Side-chain changes in a minibinder against the molybdopterin synthase sulfur carrier subunit

The target was the sulfur carrier subunit of molybdopterin synthase from Cyanobacteriota. The site comprised an exposed face of its β-sheet, neighbouring loops, the edge of a helix and the C-terminal tail.

Target sequence: MQQSSGSITVRLFAALREQAGWDQRSWPLTSGANALSVWQALGFGDAIPDGTRVAINQEFESPRQQLQQGDELAFLPPISGG

Starting binder, 75 residues: SNLTPEEREAVARFLYAIREMADNAFEQWENGKLSREDAEDIVEFLEPVYDKQKELVRDEEVEERFEEILRIIRQ

Predicted complex (target, then binder):
Amino acid sequence: MQQSSGSITVRLFAALREQAGWDQRSWPLTSGANALSVWQALGFGDAIPDGTRVAINQEFESPRQQLQQGDELAFLPPISGG
Amino acid sequence: SNLTPEEREAVARFLYAIREMADNAFEQWENGKLSREDAEDIVEFLEPVYDKQKELVRDEEVEERFEEILRIIRQ
């Protein structure tokens, strides 16, 4: 199987944008990467908290969905306590 | 379109979630708990997310709500 190389675009909203200090950036794509591994690499913790939504190419997806070259990955934290 | 019952339920949950996220961003902005920029960014991101699903189910109330929220926030 050919190893993927390249990059994705990561977008962060609200508190995540504030925590990271940026709202959008190119991010290196590693073999087997998914939203969860990117979340961990960003330093946000071992698990994506309940209420945080993951979107890949503007579709809500499982954090376990494998990423591909050129994907846009967005994390949207919960806005209210319910 | 001809959706199965399972697909119809999933679309309903999706539309509810989309509407809830937009309403929550607007409410938090109104209450001073979310900046205008953050609220606008969230609602603007939800529009294309909705657009990708509208071929399965179109919901004019969701569309009108996005427009209303953005109009008010952008004043």

Binder helix 1 initially lay against target Arg53, Phe60, Leu76 and Ile79, while helix 2 crossed the sheet from target Phe13 to Gln58. Each mutant was made from, and compared with, the best design so far, called the template. All structures and binding effects were computed rather than measured, and may be mistaken.

1. Met21→Val and Lys52→Gln were introduced together. Binder Met21 had rested on target Arg53, Phe60 and Leu76, and Lys52 on target Gln58 and Glu59. The changes were predicted to render the binder far less potent at binding the target. No reliable bound arrangement emerged. Valine may have lacked methionine's reach, but the two effects were not separated.

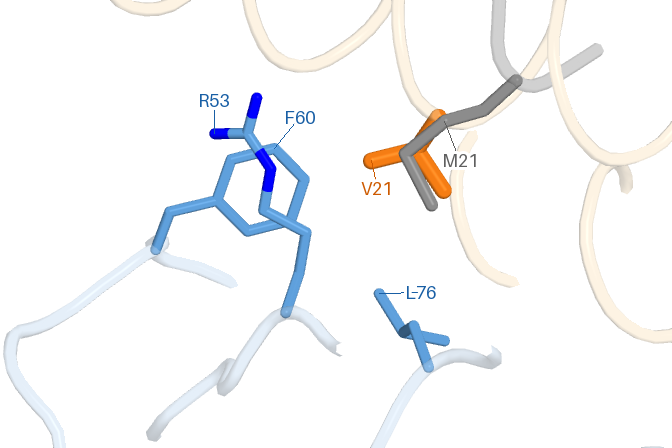
Met21→Val beside target Arg53, Phe60 and Leu76, with the old side chain in gray, the new one in orange and target residues in blue. Throughout, dashed lines are the polar contacts of just the one model drawn; the discussion ignores those that don't recur across predictions.

2. Glu27→Ala and Leu56→Lys replaced two binder residues without lasting target contacts. With these changes, the complex was expected to form more readily, and the mutant became the template. Neither new residue steadily touched the target, but binder Gln28 gained a hydrogen bond to the backbone of target Ile79, suggesting an indirect benefit.

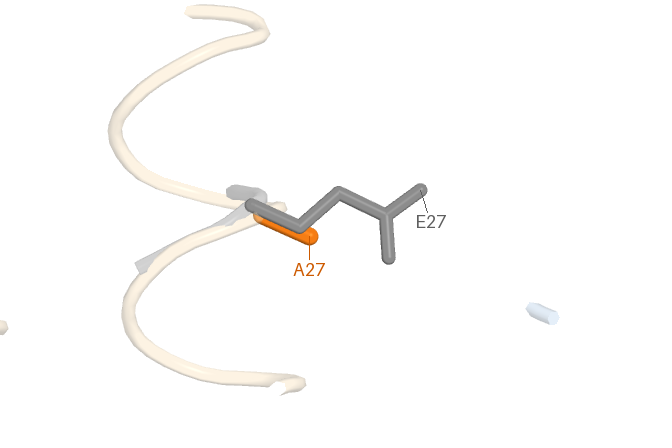
Glu27→Ala, with no target residue near enough to be drawn.

3. Asn24→Gln and Val49→Ile lengthened side chains that had touched target Ile79 and Ser80, and target Gln58 and Phe60, respectively. The pair seemed to hurt predicted binding. Gln24 retained only Ile79, and although Ile49 kept both partners, binder Lys52 no longer lay against target Gln58. The added bulk may have disturbed the fit.

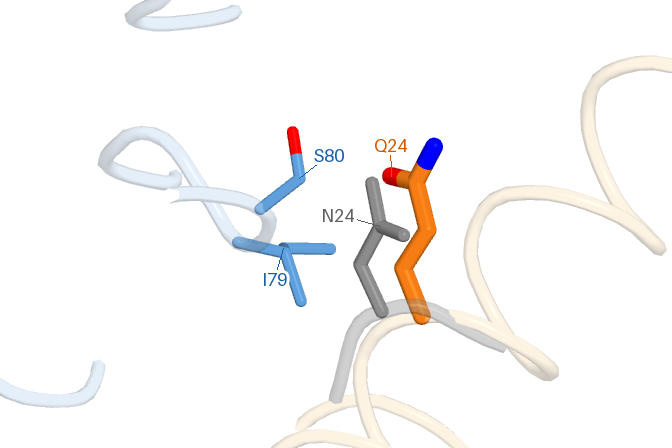
Asn24→Gln beside target Ile79 and Ser80.

4. Phe45→Leu was combined with Val49→Ile. Binder Phe45 had sat among target Arg11, Phe13, Ala55, Ala74 and Leu76, with Val49 against target Gln58 and Phe60. With both introduced, the computed affinity fell sharply. The binder could not be placed with confidence, possibly because leucine could not cover this largely nonpolar patch as the ring had.

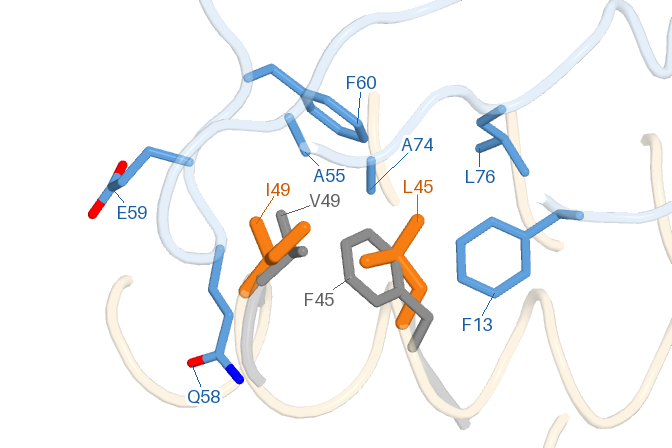
Phe45→Leu and Val49→Ile with target Phe13, Ala55, Gln58, Phe60, Ala74 and Leu76.

5. Asn24→Asp and Phe45→Ile altered the binder's contact with target Ile79 and Ser80 and its ring on the sheet. They rendered the binder much less potent in the prediction, and no dependable complex was obtained. Loss of the aromatic ring was a plausible cause, although the new charge could have contributed.

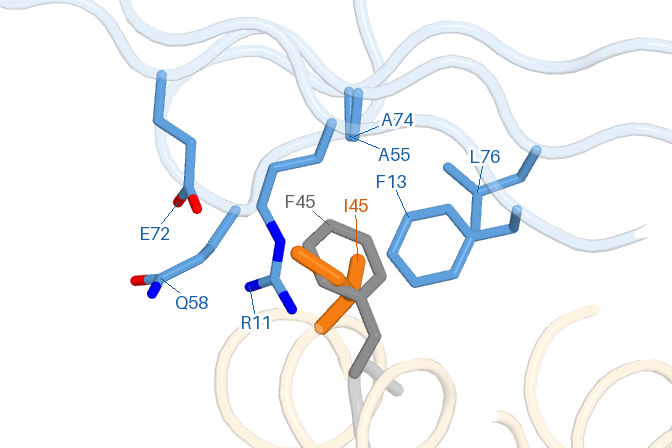
Phe45→Ile among target Arg11, Phe13, Ala55, Ala74 and Leu76.

6. Phe45→Met and Val49→Gln changed the binder residues covering the target sheet from Phe13 to Phe60. The complex was predicted to form far less readily, and its geometry was uncertain. Flexible methionine and polar glutamine were probably poor substitutes for a rigid ring and a compact nonpolar group.

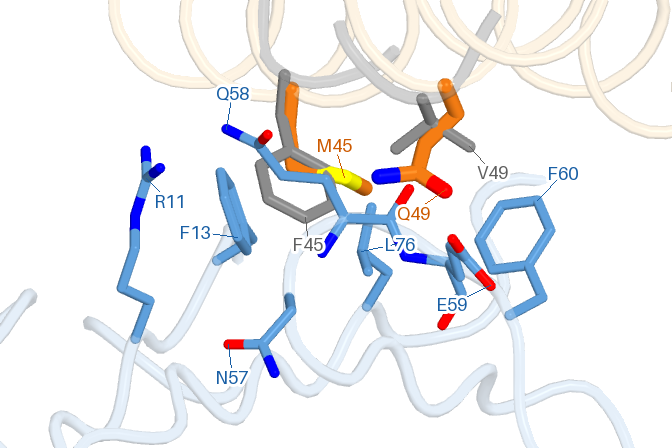
Phe45→Met and Val49→Gln, overlaid on the template's pose, with target Arg11, Phe13, Gln58, Phe60 and Leu76.

7. Ala25→Thr and Val49→Tyr enlarged one binder residue that had grazed target Ile79 and another that had met target Gln58 and Phe60. Modelled binding appeared to suffer greatly. Thr25 still only grazed Ile79, while Tyr49 additionally reached target Ala55. Binder Lys52 gained a salt bridge to target Glu59, but it and binder Pro48 lost target Gln58, suggesting that the larger residues displaced useful packing.

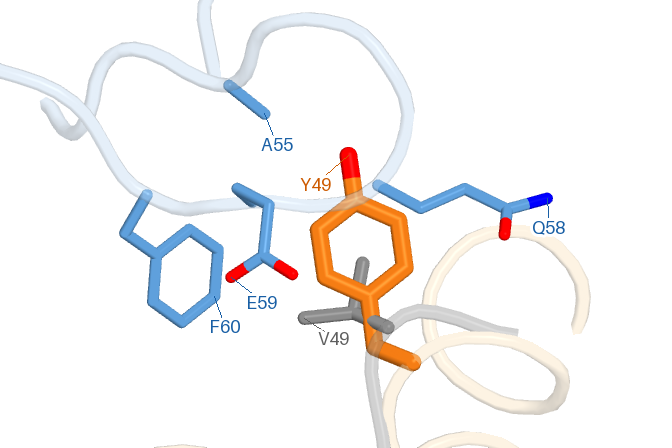
Val49→Tyr with target Ala55, Gln58, Glu59 and Phe60.

8. Ala25→Gly removed the binder methyl group that had brushed target Ile79. With this change alone, the predicted affinity fell steeply. Gly25 kept the same marginal contact, so the contacts did not explain the loss. Glycine's flexibility may have weakened helix 1, since alanine favors a helix more than either glycine or threonine does.

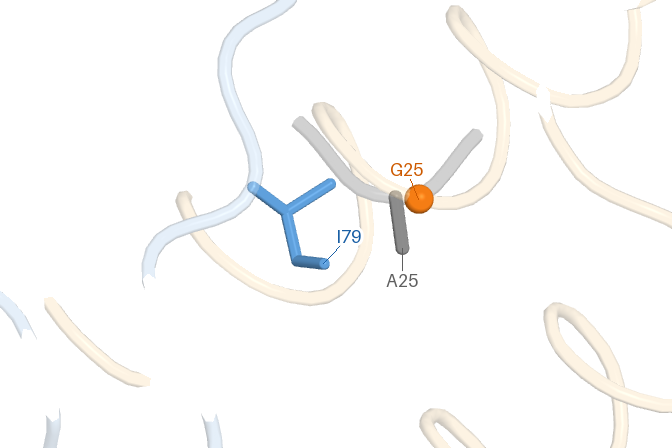
Ala25→Gly beside target Ile79.

9. Phe14→Asp accompanied Lys52→Ser. Binder Phe14 had leaned on target Phe60, while Lys52 had touched target Gln58 and Glu59 and hydrogen-bonded to the backbone of Asn57. The changes rendered the binder far less potent in the model, leaving no trustworthy placement. Both shorter, polar replacements probably withdrew support from the same end of the site.

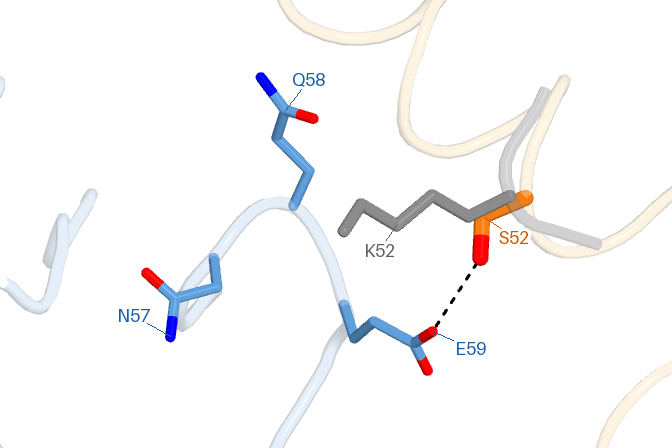
Lys52→Ser with target Asn57, Gln58 and Glu59.

10. Gln28→Arg was paired with Asp38→Asn. Binder Gln28 had hydrogen-bonded to the backbone of target Ile79; Asp38 had touched target Ala14 and formed a salt bridge with Arg17, near the like-charged Glu18. The complex was expected to form less readily. Arg28 touched Ile79 without the hydrogen bond. Asn38 hydrogen-bonded to Arg17 and the Ala14 backbone, and binder Asp41 took over the salt bridge, apparently without making up for the losses.

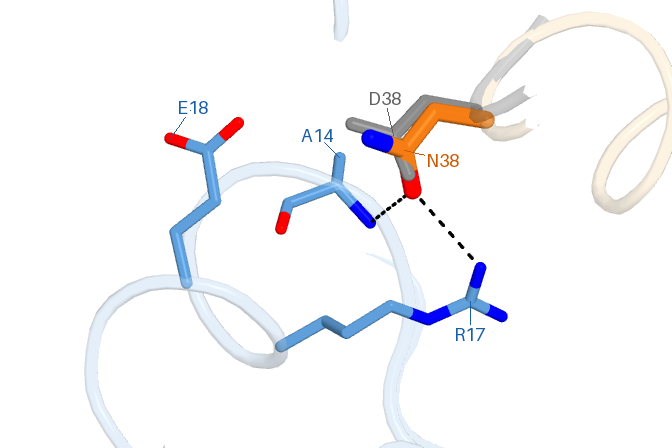
Asp38→Asn with target Ala14, Arg17 and Glu18.

11. Ile42→Leu moved the branch point of a binder side chain that had contacted target Phe13 and Ile79. This seemed to hurt predicted binding severely. Leu42 kept both partners and added target Leu76. Binder Asn24 reached target Gly81, the Gln28 hydrogen bond moved to the backbone of target Ser80, and binder Asp41 approached target Asp23. Repulsion between those acids may have mattered, but the contacts did not clearly account for so large an effect.

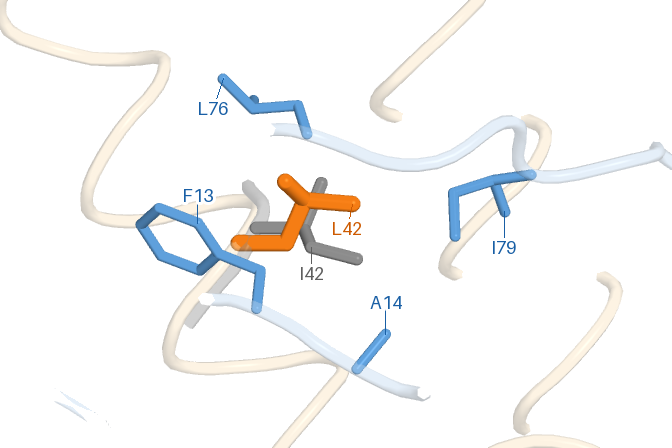
Ile42→Leu among target Phe13, Ala14, Leu76 and Ile79.

12. Pro48→Arg replaced a residue in binder helix 2 that had rested on target Gln58. With arginine introduced, the computed affinity rose, and the change was carried forward. Arg48 kept that contact despite lying near the like-charged target Arg11, and binder Phe45 now also touched Gln58. Removing a proline may have regularized the helix.

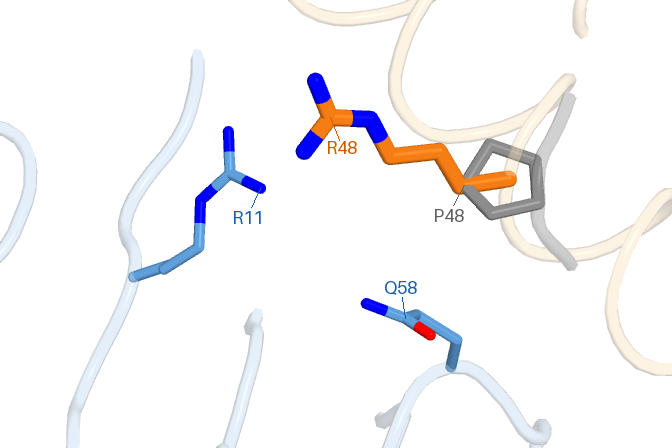
Pro48→Arg with target Arg11 and Gln58.

13. Asn24→Tyr came with Ile42→Val. In this template, binder Asn24 had lain along target Ile79, Ser80 and Gly81, hydrogen-bonding to the Ile79 backbone, and Ile42 had touched target Phe13 and Ile79. The changes were predicted to render the binder less potent. Tyr24 lost the hydrogen bond and Gly81, and Val42 lost Ile79. A looser hold on the tail probably outweighed a new contact between binder Leu34 and target Ala14.

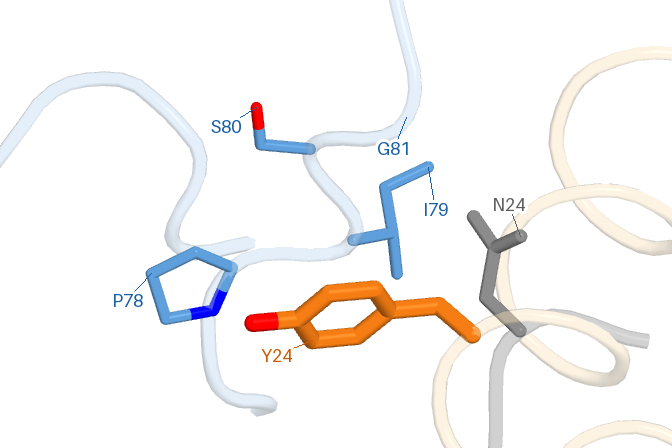
Asn24→Tyr beside target Pro78, Ile79, Ser80 and Gly81.

14. Asp38→Asn and Phe45→Trp changed the binder's salt-bridge partner for target Arg17 and its ring on the sheet. The modelled complex formed much less readily. Trp45 added target Arg11 and Phe60 and hydrogen-bonded to Glu72, while Asn38 touched Arg17 and bonded to the backbone of target Ala14. However, binder Asp41 lost target Phe13, and binder Arg48 lost target Gln58. An oversized ring, the missing salt bridge or both could have been responsible.

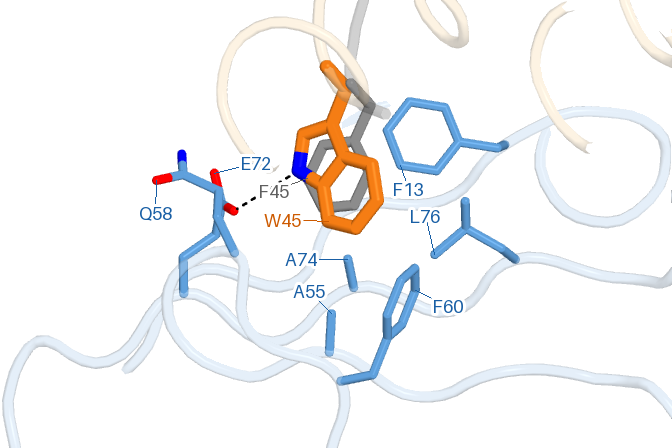
Phe45→Trp among target Phe13, Ala55, Gln58, Phe60, Glu72, Ala74 and Leu76.

15. Phe45→Val and Val49→Leu shrank the binder residue over target Phe13, Ala55, Gln58, Ala74 and Leu76 and enlarged its neighbour on target Gln58 and Phe60. The combination appeared very harmful to computed binding. No convincing bound position was found, suggesting that extra bulk at position 49 could not replace the ring.

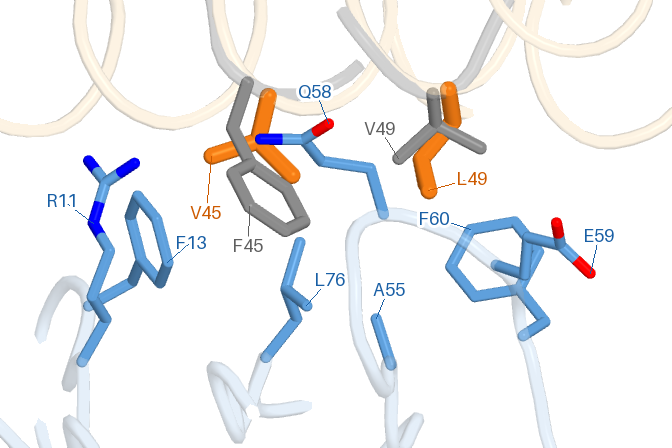
Phe45→Val and Val49→Leu, overlaid on the template's pose, with target Phe13, Ala55, Gln58, Phe60 and Leu76.

16. Arg71→Ala removed a charge in binder helix 3 that had made no persistent target contact. The predicted affinity held steady, and the template was retained. Ala71 likewise made no lasting contact, consistent with a position outside the interface.

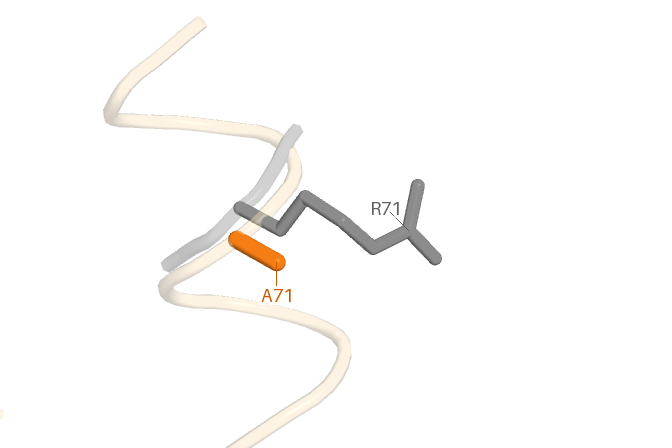
Arg71→Ala, with no target residue close enough to appear.

17. Gln28→Asp was made with Asp41→Ala. Binder Gln28 had touched target Ile79 and Ser80, bonding to the Ser80 backbone, and Asp41 had lain on target Phe13. The changes were predicted to render the binder more potent, and both entered the template. Asp28 hydrogen-bonded to the backbone of target Ser80, Gly81 and Gly82 and to the Ser80 side chain, while Ala41 kept Phe13. The carboxylate probably suited the tail's exposed backbone amides, and alanine the aromatic surface, but neither change was tested alone.

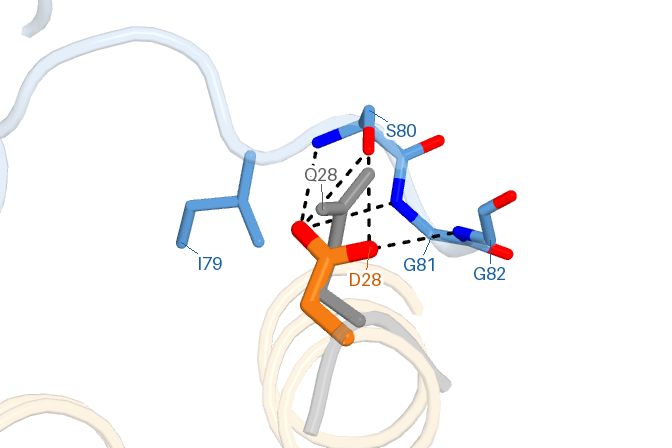
Gln28→Asp with target Ile79, Ser80, Gly81 and Gly82.

18. Lys33→Gln and Ile42→Met replaced a binder loop residue bonded to the backbone of target Gly82 and a helix residue on target Phe13 and Ile79. The complex was expected to form about as readily, and neither change was kept. Gln33 only skimmed target Ser80 and Gly82, whereas Met42 added target Leu76. Packing also shifted elsewhere, and gains may have balanced losses.

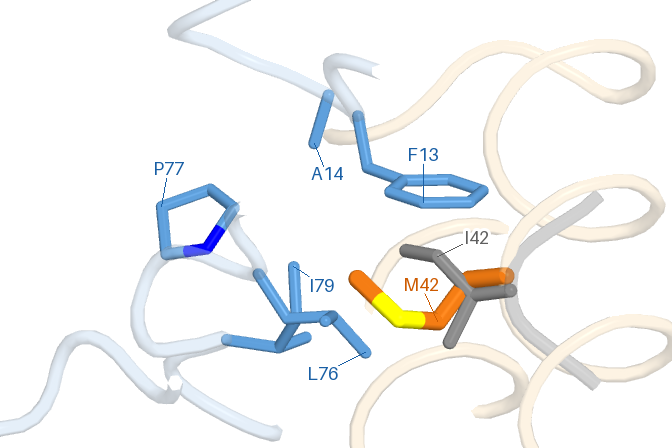
Ile42→Met among target Phe13, Ala14, Leu76, Pro77 and Ile79.

19. Asn24→Asp and Lys33→Arg changed binder residues that had touched target Ile79 through Gly81, and Gly82, respectively. With both introduced, the modelled affinity stayed about level, and the template stood. Asp24 lost target Ser80, while Arg33 hydrogen-bonded to it and still touched Gly82. A few other contacts lapsed, including the bond from binder Asp28 to Gly82, suggesting that the tail tolerated some rearrangement.

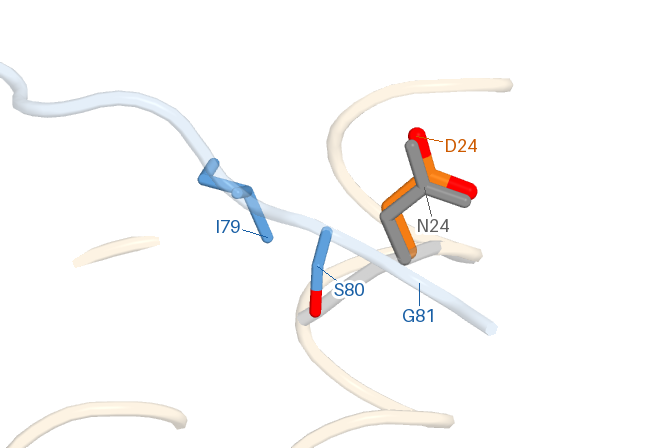
Asn24→Asp beside target Ile79, Ser80 and Gly81.

The best design was mutant 17, which carried Glu27→Ala, Gln28→Asp, Asp41→Ala, Pro48→Arg and Leu56→Lys. It was predicted to bind far better than the starting binder, with a confidently modelled interface.

Final sequence: SNLTPEEREAVARFLYAIREMADNAFADWENGKLSREDAEAIVEFLERVYDKQKEKVRDEEVEERFEEILRIIRQ

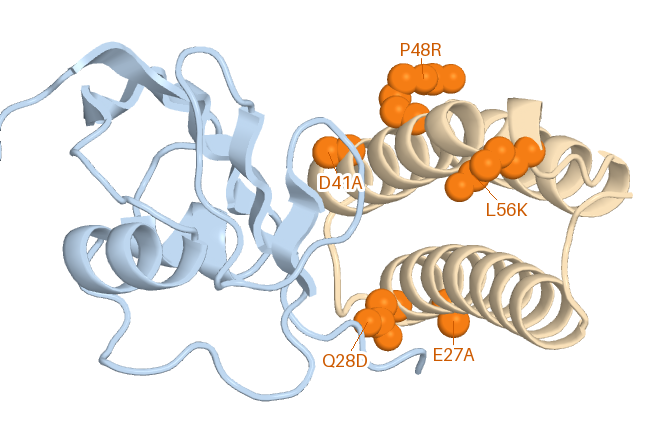
The whole final complex, with the target in pale blue, the binder in pale orange and side chains that differ from the start as orange spheres.

The predictions favored a nonpolar centre on the target's sheet, built around binder Phe45 and flanked by Met21, Ile42 and a compact Val49. Every mutant that replaced Phe45 or Val49 fared worse, although each carried a second change. Position 42 appeared sensitive to shape: leucine alone was very costly, whereas methionine was tolerated in a pair.

Around that centre, the favored binder held the target's tail with a short hydrogen-bond acceptor, Asp28, supported by polar residues at positions 24 and 33 and alanines at 25 and 27. It kept Asp38 opposite target Arg17, a small Ala41 on target Phe13, and the long Lys52 along target Gln58 and Glu59. The predictions argued against glycine at binder position 25, proline at 48, aliphatic residues at 45 and larger residues at 24 or 49. Added contacts alone did not ensure better predicted binding, as the mutants carrying Tyr49, Leu42 and Trp45 showed.